Client: My target is an Hpt domain-containing protein from an unclassified Roseinatronobacter. Its sequence is: MTSEVLDHETLAALLEAGGIEIAAALAEQLTNDFTRIHDSADAQISRLDLGEKPDFKAIHMIAHEMKGLALTIGAHKLADVSLRAEVLARDKDGEALASHLPEFTALCDRVRDALEQSIESLIT

The starting design, a 94-residue minibinder, is: SPRRSREEAAIVALVDYLLNIFARGVYDGDEAQYRRARRLLLRLARRSPEKRRVVRELAREYLRSIEAEPGLSRGDRRVIRELRRLLRDVDAMD

Folding the sequences together gives this model.
């Protein structure tokens, strides 16, 4: 169920390392972090859809943060896609970045859903 | 053992994540985020000597990495101060 985009065992081990005292707070922190970064990415996509120039600095920061969070929670595909977005933004390759961002955003959507499902099964 | 190695890797990943959230909170002036991450780090360190050792080691490594940069920013100085404060609290648990 969570295997293609999120390694459930990695997330489970992370929450178990926190223990009963902090697992719920940790899950909330992970969810809030993901939502914040995902919303920032969606805002950048909306700017491009309106014909604005890529904000390379903002996109680089968003991609960098998502790469780190993806590795933490076991979303390895998202980490790879985030690294590519980070590099394209750093190099200011607007055409390649615009071609890449739909894959990045679609994968964020899938990981968000998988993260919510995994947390629900692990916390409740 | 693979199971023990996975458990150790998970503790390291958790502490690394929390230290990142801690530092980002300080750099961004987000006091709620900084204090929340600090609280979780301290709870983790108090929980077990093994987790305390990881918090101490990774916080020291983070501190050293910032101190090695030429030309420290105001934000860098704040993070250094807060990492040192965290380490004092962790050391006091021994």
């Amino acid at each position: 169920m969570t295997s293609e985009v999120l390694d459930h065992e990695t997330l489970a081990a992370l929450l178990e390392a926190g223990g009963i005292e902090i697992a719920a707070a940790l899950a909330e922190q992970l969810t809030n972090d993901f939502t914040r970064i995902h919303d920032s990415a969606d805002a950048q996509i909306s700017r491009l859809d309106l014909g604005e120039k890529p904000d390379f600095k903002a996109i680089h920061m968003i991609a960098h943060e998502m790469k780190g969070l993806a590795l933490t929670i076991g979303a390895h595909k998202l980490a790879d896609v985030s690294l590519r977005a980070e590099v394209l933004a750093r190099d200011k390759d607007g055409e390649a970045l615009a071609s890449h961002l739909p894959e990045f955003t679609a994968l964020c959507d899938r990981v968000r859903d998988a993260l919510e499902q995994s947390i629900e099964s692990l916390i409740t | 053992s693979p199971r023990r190695s996975r458990e150790e890797a998970a503790i390291v990943a958790l502490v690394d994540y929390l230290l990142n959230i801690f530092a980002r909170g300080v750099y961004d002036g987000d006091e709620a985020q900084y204090r929340r991450a600090r609280r979780l780090l301290l709870r983790l360190a108090r929980r077990s000597p093994e987790k305390r050792r990881v918090v101490r080691e990774l916080a020291r490594e983070y501190l050293r990495s910032i101190e090695a940069e030429p030309g420290l920013s105001r934000g860098d100085r704040r993070v250094i101060r807060e990492l040192r404060r965290l380490l004092r609290d962790v050391d006091a648990m021994d």

Where does it sit?

Consultant: On a mostly helical surface, where the target's Leu14, Ala17, Ile22, Leu26 and Leu30 offer nonpolar packing and its Glu21, Gln29, Asp33 and Glu65 offer polar partners. The binder reaches it mainly with its first and second helices. All structures and binding outcomes here are predictions, with no measurements behind them.

Client: My mutations are always in the binder. Take Arg6→Glu + Leu14→Gly + Leu44→Ala. Arg6 has no steady contact, Leu14 packs on the target's Leu14, Ala17 and Leu26, and Leu44 on its Gly18 and Ile22. Is this predicted to hurt binding?

Consultant: Yes, severely. The mutant has no reliable placement on the target. Shrinking both leucines probably strips away nonpolar packing, and glycine can weaken the helix, though the blame cannot be divided.

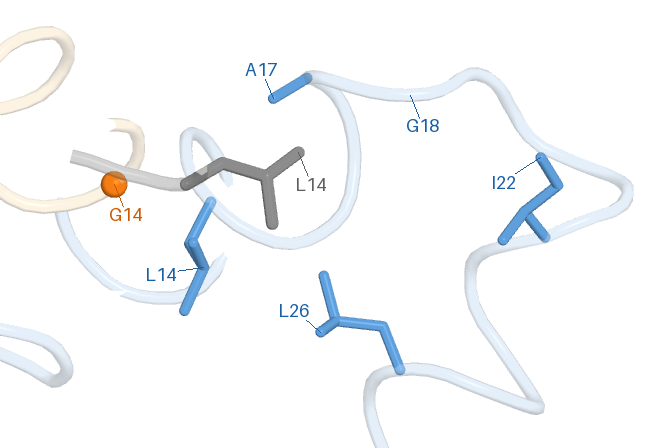
Leu14→Gly near the target's Leu14, Ala17 and Leu26, with the old side chain gray, the new one orange and target residues blue. These views use one predicted model apiece and draw its polar contacts as dashes; the discussion ignores those that don't recur across predictions.

Client: Next, Ala13→Val + Leu14→Lys + Tyr17→Pro. Ala13 grazes the target's Leu14, and the binder's Leu14 packs as before. Tyr17 lies against target Leu26, Gln29, Leu30, Leu69 and Thr72 and hydrogen-bonds to Asp33. Which way does predicted binding move?

Consultant: Sharply downward, again without a dependable docked structure. Lysine brings charge to a greasy patch, while proline removes the aromatic ring and may kink the helix. Either could be responsible.

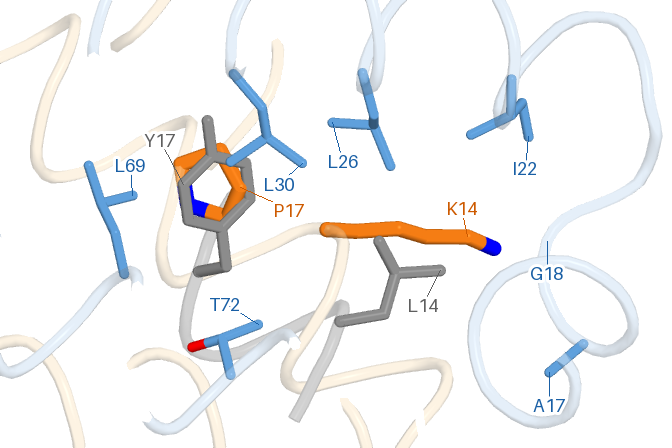
Tyr17→Pro and Leu14→Lys near the target's Ala17, Leu26, Leu30 and Thr72.

Client: Tyr17→Gln + Leu40→Ala + Leu44→Trp changes that tyrosine and the leucines resting on the target's Ile22. Is it a stronger predicted binder than the starting design?

Consultant: No, it is predicted to be far weaker, and its position is uncertain. Glutamine and alanine presumably cover less nonpolar surface, and tryptophan may crowd the target. We keep the starting design.

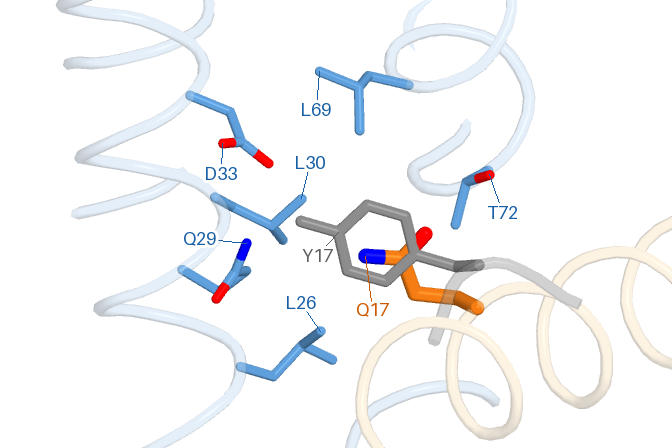
Tyr17→Gln beside the target's Leu26, Gln29, Leu30 and Asp33.

Client: Arg43 also packs on the target's Ile22. Is Arg43→Phe worth synthesizing for tighter binding?

Consultant: Probably not; predicted binding looks unchanged. The ring keeps the Ile22 contact and adds packing on target Glu21, suggesting that neither charge nor extra coverage matters much here.

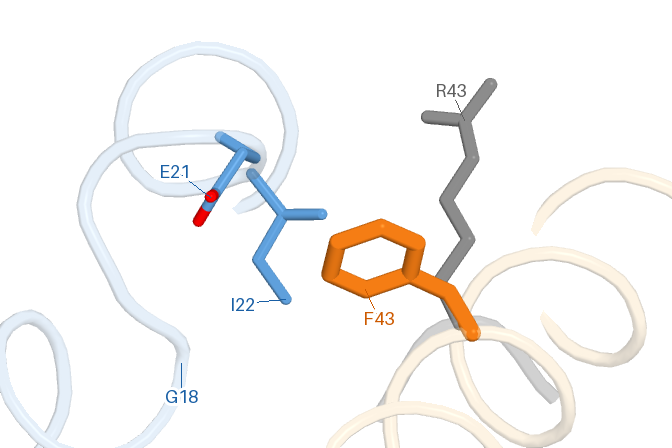
Arg43→Phe near the target's Glu21 and Ile22.

Client: Does Leu40→Met, at the second-helix leucine touching target Ile22, hurt predicted binding?

Consultant: No, it is predicted to help. Methionine retains Ile22 and also reaches the target's Ala25 and Leu26. Its longer, flexible, nonpolar chain probably fills space that branched leucine leaves open. This mutant becomes the working design.

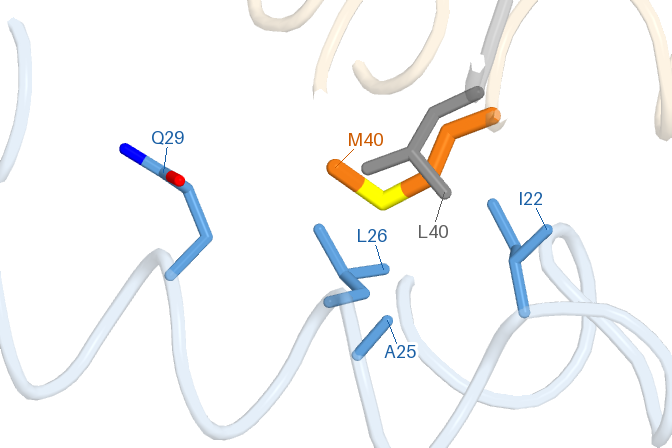
Leu40→Met beside the target's Ile22, Ala25 and Leu26.

Client: On that background, consider Arg43→Ala + Leu44→Val + Lys51→His. Arg43 touches target Ile22, Leu44 touches Gly18 and Ile22, and Lys51 hydrogen-bonds to the backbone of Ala17. What is the direction of any change?

Consultant: Upward: predicted binding improves, and the working design takes all these mutations. Ala43 packs on target Glu21, Val44 only brushes its neighbors, and His51 keeps the backbone bond. The binder's Arg47 leaves Glu21 to hydrogen-bond with the backbone of target Glu16 and Ala17, while its Arg46 takes over the Glu21 salt bridge. Binder Arg36 loses its bond to target Gln29. Smaller side chains may let the arginines settle better, but no single mutation can be credited.

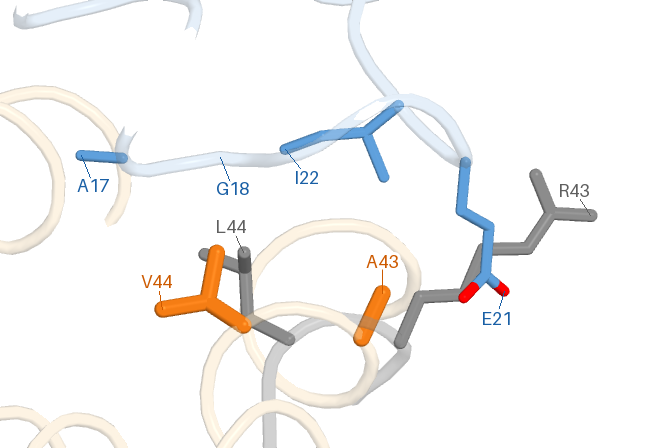
Leu44→Val and Arg43→Ala near the target's Gly18, Glu21 and Ile22.

Client: Now Tyr17→Leu + Met40→Arg + Arg46→Lys. Tyr17 packs around target Leu26 and Leu30 and bonds to Asp33 and the Gln29 backbone. Met40 covers Ile22, Ala25 and Leu26, and Arg46 pairs with Glu21. Does its predicted binding beat the working design's?

Consultant: No, it is modelled as much weaker. Leu17 touches only target Leu26 and Thr72, Arg40 only Ala25, and Lys46 nothing steadily. The binder's Leu14 also loses Leu26. Leucine cannot supply tyrosine's hydrogen bonds, and arginine probably suits the nonpolar patch poorly.

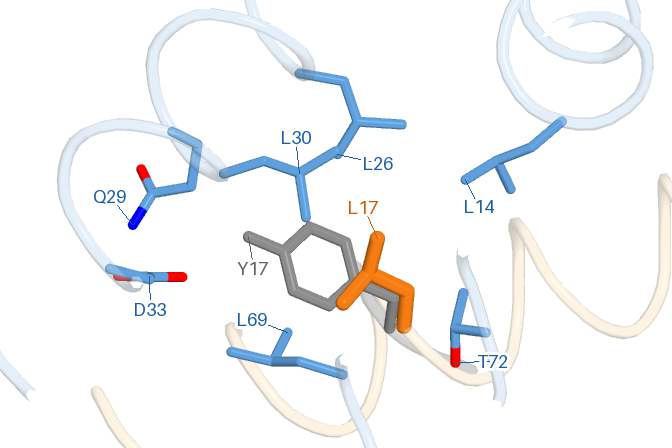
Tyr17→Leu near the target's Leu26, Asp33 and Thr72.

Client: Gln33 just skims the target's Gln29. Is Gln33→Met worth making?

Consultant: Probably not, as computed binding stays level. Methionine finds no lasting partner, so this position seems peripheral.

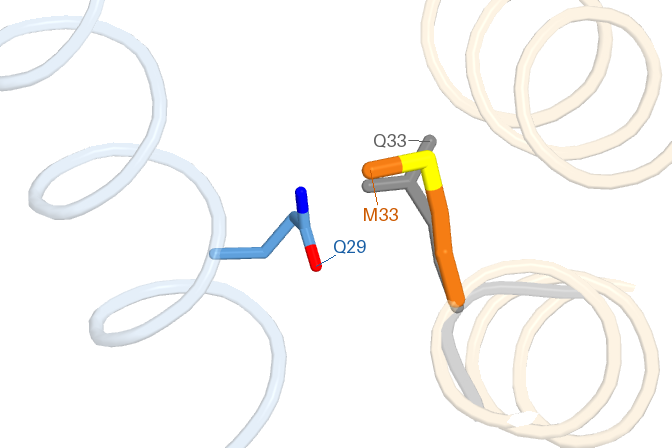
Gln33→Met near the target's Gln29.

Client: Try Leu14→Met + Arg36→Tyr + His51→Tyr. Leu14 packs on target Leu14, Ala17 and Leu26, Arg36 grazes Gln29, and His51 bonds to the Ala17 backbone. Does predicted binding suffer?

Consultant: Yes, greatly. Met14 trades the target's Leu14 for Gly18, Tyr36 still just grazes Gln29, and Tyr51 loses the backbone bond. Binder Arg46 loses its salt bridge, and Arg47 its packing on target Gly18 and Gly19. The substitutions may together unsettle this end of the site.

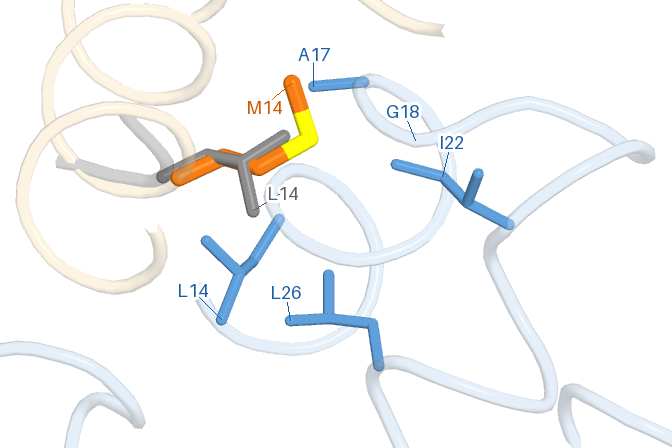
Leu14→Met among the target's Leu14, Ala17, Gly18 and Leu26.

Client: In the working design, Arg6 forms a salt bridge with target Glu9. Which way does Arg6→Phe shift things?

Consultant: Neither way, by prediction. Phenylalanine packs on target Glu9 and Ala13 instead. Either that compensates, or the salt bridge contributes little, as exposed ones often do.

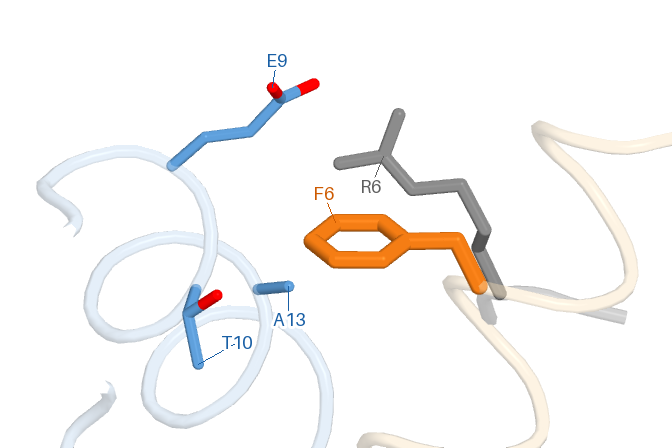
Arg6→Phe beside the target's Glu9 and Ala13.

Client: Val44 lightly touches target Gly18 and Ile22. Is Val44→Gln a stronger predicted binder?

Consultant: No, it is predicted to be equivalent. Glutamine packs on Gly18 and hydrogen-bonds to its backbone, but binder Arg47 loses its packing on target Gly19. Gain and loss may cancel.

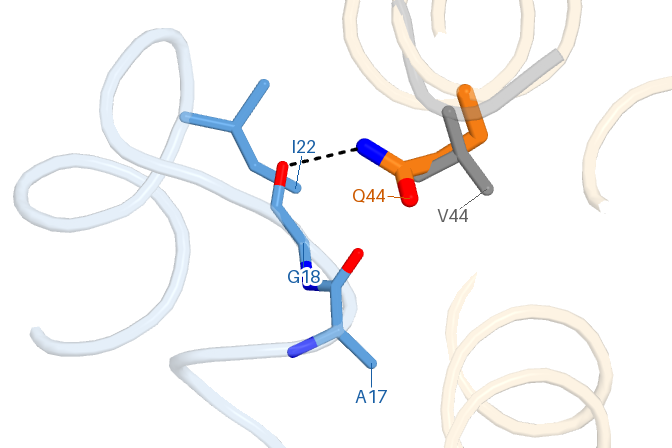
Val44→Gln near the target's Gly18 and Ile22.

Client: Would Ala10→Gly + Ile21→Pro + Arg36→Lys merit synthesis? Ala10 packs on target Ala13, Ile21 on Gln29, and Arg36 skims Gln29.

Consultant: Probably not; expected binding is about the same. Gly10 brushes target Leu14 and Ala17, Pro21 still packs on Gln29, and Lys36 forms a salt bridge with Glu28. Binder Gln33 and Met40 gain contacts with Gln29. These might offset the usual cost of glycine and proline in a helix.

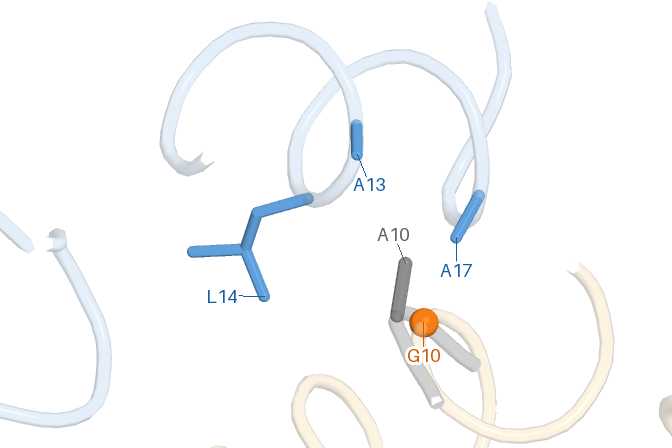
Ala10→Gly near the target's Ala13, Leu14 and Ala17.

Client: Does His51→Thr, at the residue bonded to the target's Ala17 backbone, hurt predicted binding?

Consultant: No, it is essentially unchanged in the prediction. Threonine makes no steady contact, while binder Arg36 regains its bond to target Gln29. The histidine's bond appears dispensable, so its loss alone is unlikely to explain the earlier drop with Tyr51.

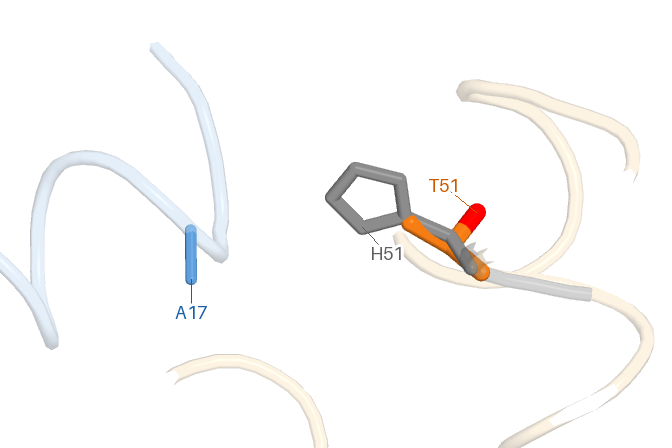
His51→Thr near the target's Ala17.

Client: Next is Ile11→Leu + Arg24→Lys + Arg46→Ala. Ile11 grazes target Ala17, Arg24 pairs with Glu65 while lying near the target's like-charged Arg36, and Arg46 pairs with Glu21. Up or down?

Consultant: Predicted binding holds steady. Leu11 packs on Ala17, Lys24 stays near the target's Arg36, and both salt bridges disappear. Binder Gln33 and Arg36 gain hydrogen bonds to target Gln29. Those bridges seem replaceable, at least in this combination.

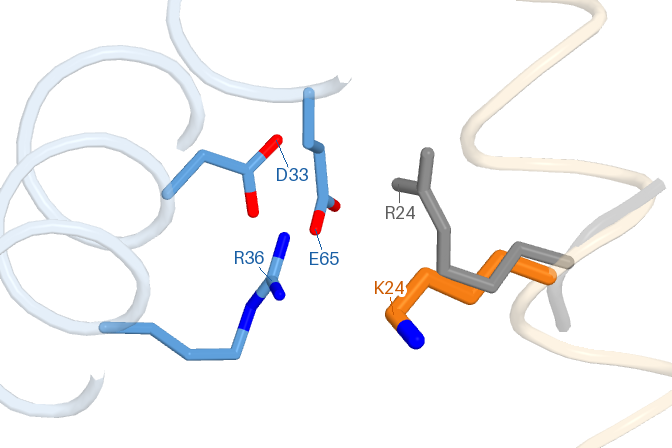
Arg24→Lys near the target's Asp33, Arg36 and Glu65.

Client: Leu18 has only slight contact with target Leu26. Does Leu18→Phe give a stronger predicted binder?

Consultant: No, the prediction is weaker. Phenylalanine packs on Leu26, but the binder's Met40 loses its own contact there. The bulky ring probably competes for space that methionine uses better.

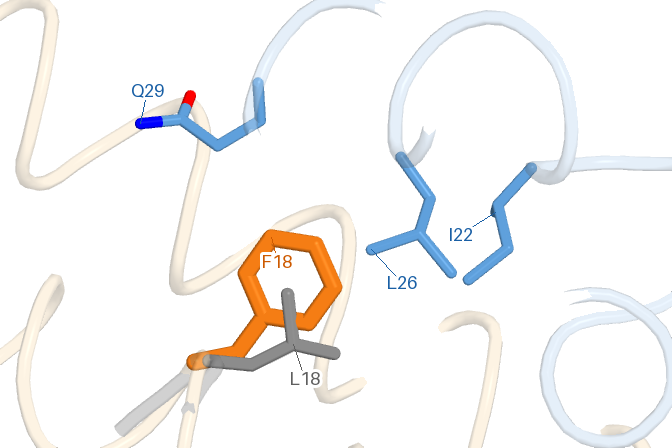
Leu18→Phe beside the target's Ile22 and Leu26.

Client: Is Ala13→Leu + Tyr17→His + Met40→Phe worth ordering? Ala13 grazes target Leu14, Tyr17 spans Leu26, Gln29, Leu30, Thr72 and Asp33, and Met40 covers Ile22, Ala25 and Leu26.

Consultant: No, it is expected to bind worse. Leu13 reaches target Thr72, and Phe40 keeps methionine's partners and adds Gln29. His17 still bonds to and packs on Asp33 but loses tyrosine's other contacts. That lost packing is the likeliest cause, though it is not isolated.

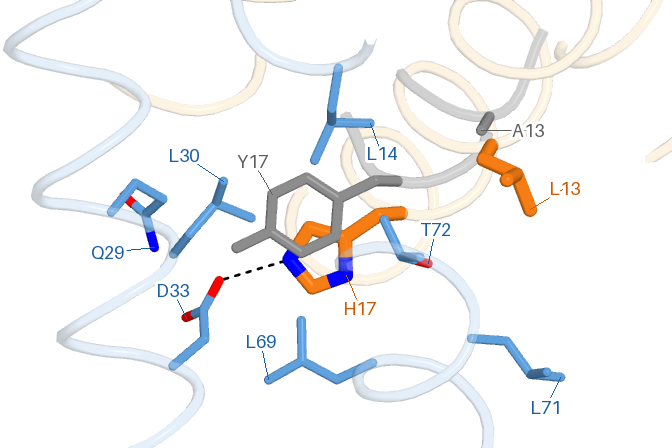
Tyr17→His and Ala13→Leu near the target's Leu30, Asp33 and Thr72.

Client: In Asn20→Ser + Ile21→Ala + Gly71→Asp, only Ile21 has a steady contact beforehand, with target Gln29. Is there a predicted penalty?

Consultant: No, computed binding hardly moves. Ala21 just brushes Gln29, and Ser20 and Asp71 stay clear of the target. Binder Gln33 and Met40 pick up contacts with Gln29, perhaps making up for the isoleucine.

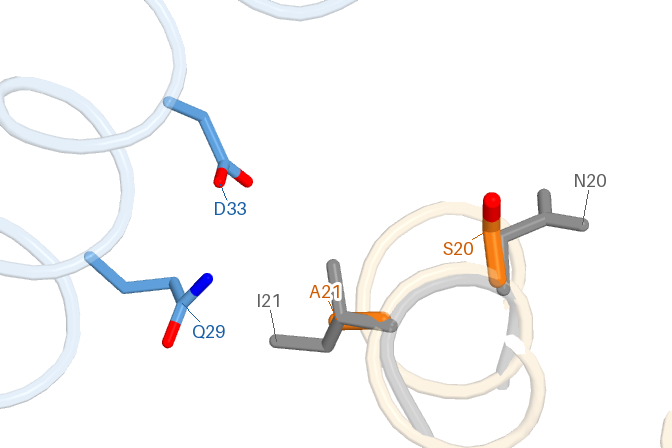
Ile21→Ala and Asn20→Ser near the target's Gln29 and Asp33.

Client: Val26→Ala + Tyr27→Ser + Glu31→Pro changes residues with no steady target contact. Any predicted direction?

Consultant: None; modelled binding is similar. The replacements make no stable contacts either, so these positions probably lie outside the interface.

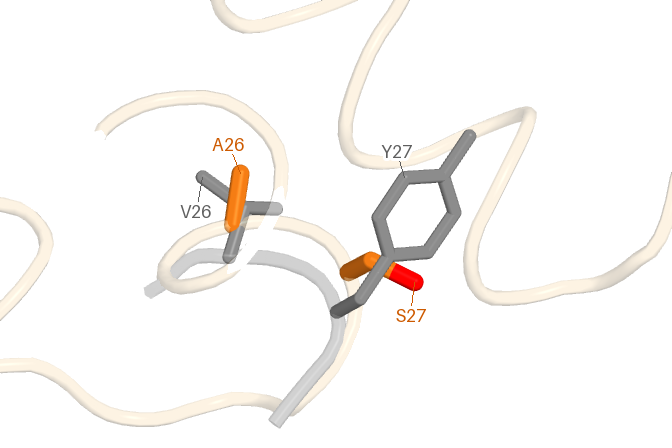
Val26→Ala and Tyr27→Ser, with no target residue close enough to be drawn.

Client: Which design is best overall?

Consultant: The working design, carrying Leu40→Met + Arg43→Ala + Leu44→Val + Lys51→His. It is predicted to bind far better than the start, with a confidently modelled interface. Its sequence is: SPRRSREEAAIVALVDYLLNIFARGVYDGDEAQYRRARRMLLAVARRSPEHRRVVRELAREYLRSIEAEPGLSRGDRRVIRELRRLLRDVDAMD

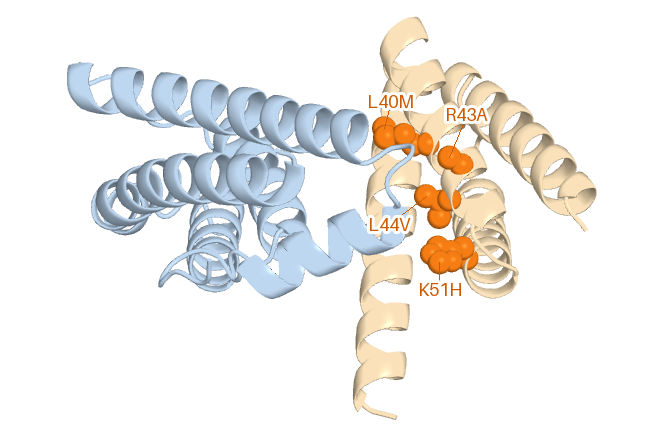
The whole final complex, with the target pale blue, the binder pale orange and side chains that differ from the start as orange spheres.

Client: So what does this target want from a binder?

Consultant: The predictions favor a nonpolar center around the target's Leu26, held by binder Leu14, Tyr17 and Met40. Position 14 seems to suit leucine. Position 17 suits tyrosine, whose ring packs broadly while its hydroxyl can reach target Asp33. Every mutant changing either has poorer predicted binding, although always alongside other mutations. Position 40 favors a long, flexible, nonpolar chain, and methionine there is the only individually isolated gain.

Beside the target's Gly18 loop, the favored arrangement has compact residues at binder positions 43 and 44, with Arg47 bonding to the target backbone, though glutamine at 44 is tolerated. Peripheral salt bridges and the His51 bond look negotiable. The predictions argue against crowding Met40 with a ring at 18, and more tentatively against putting charge, proline or very small side chains at 14, 17 or 40.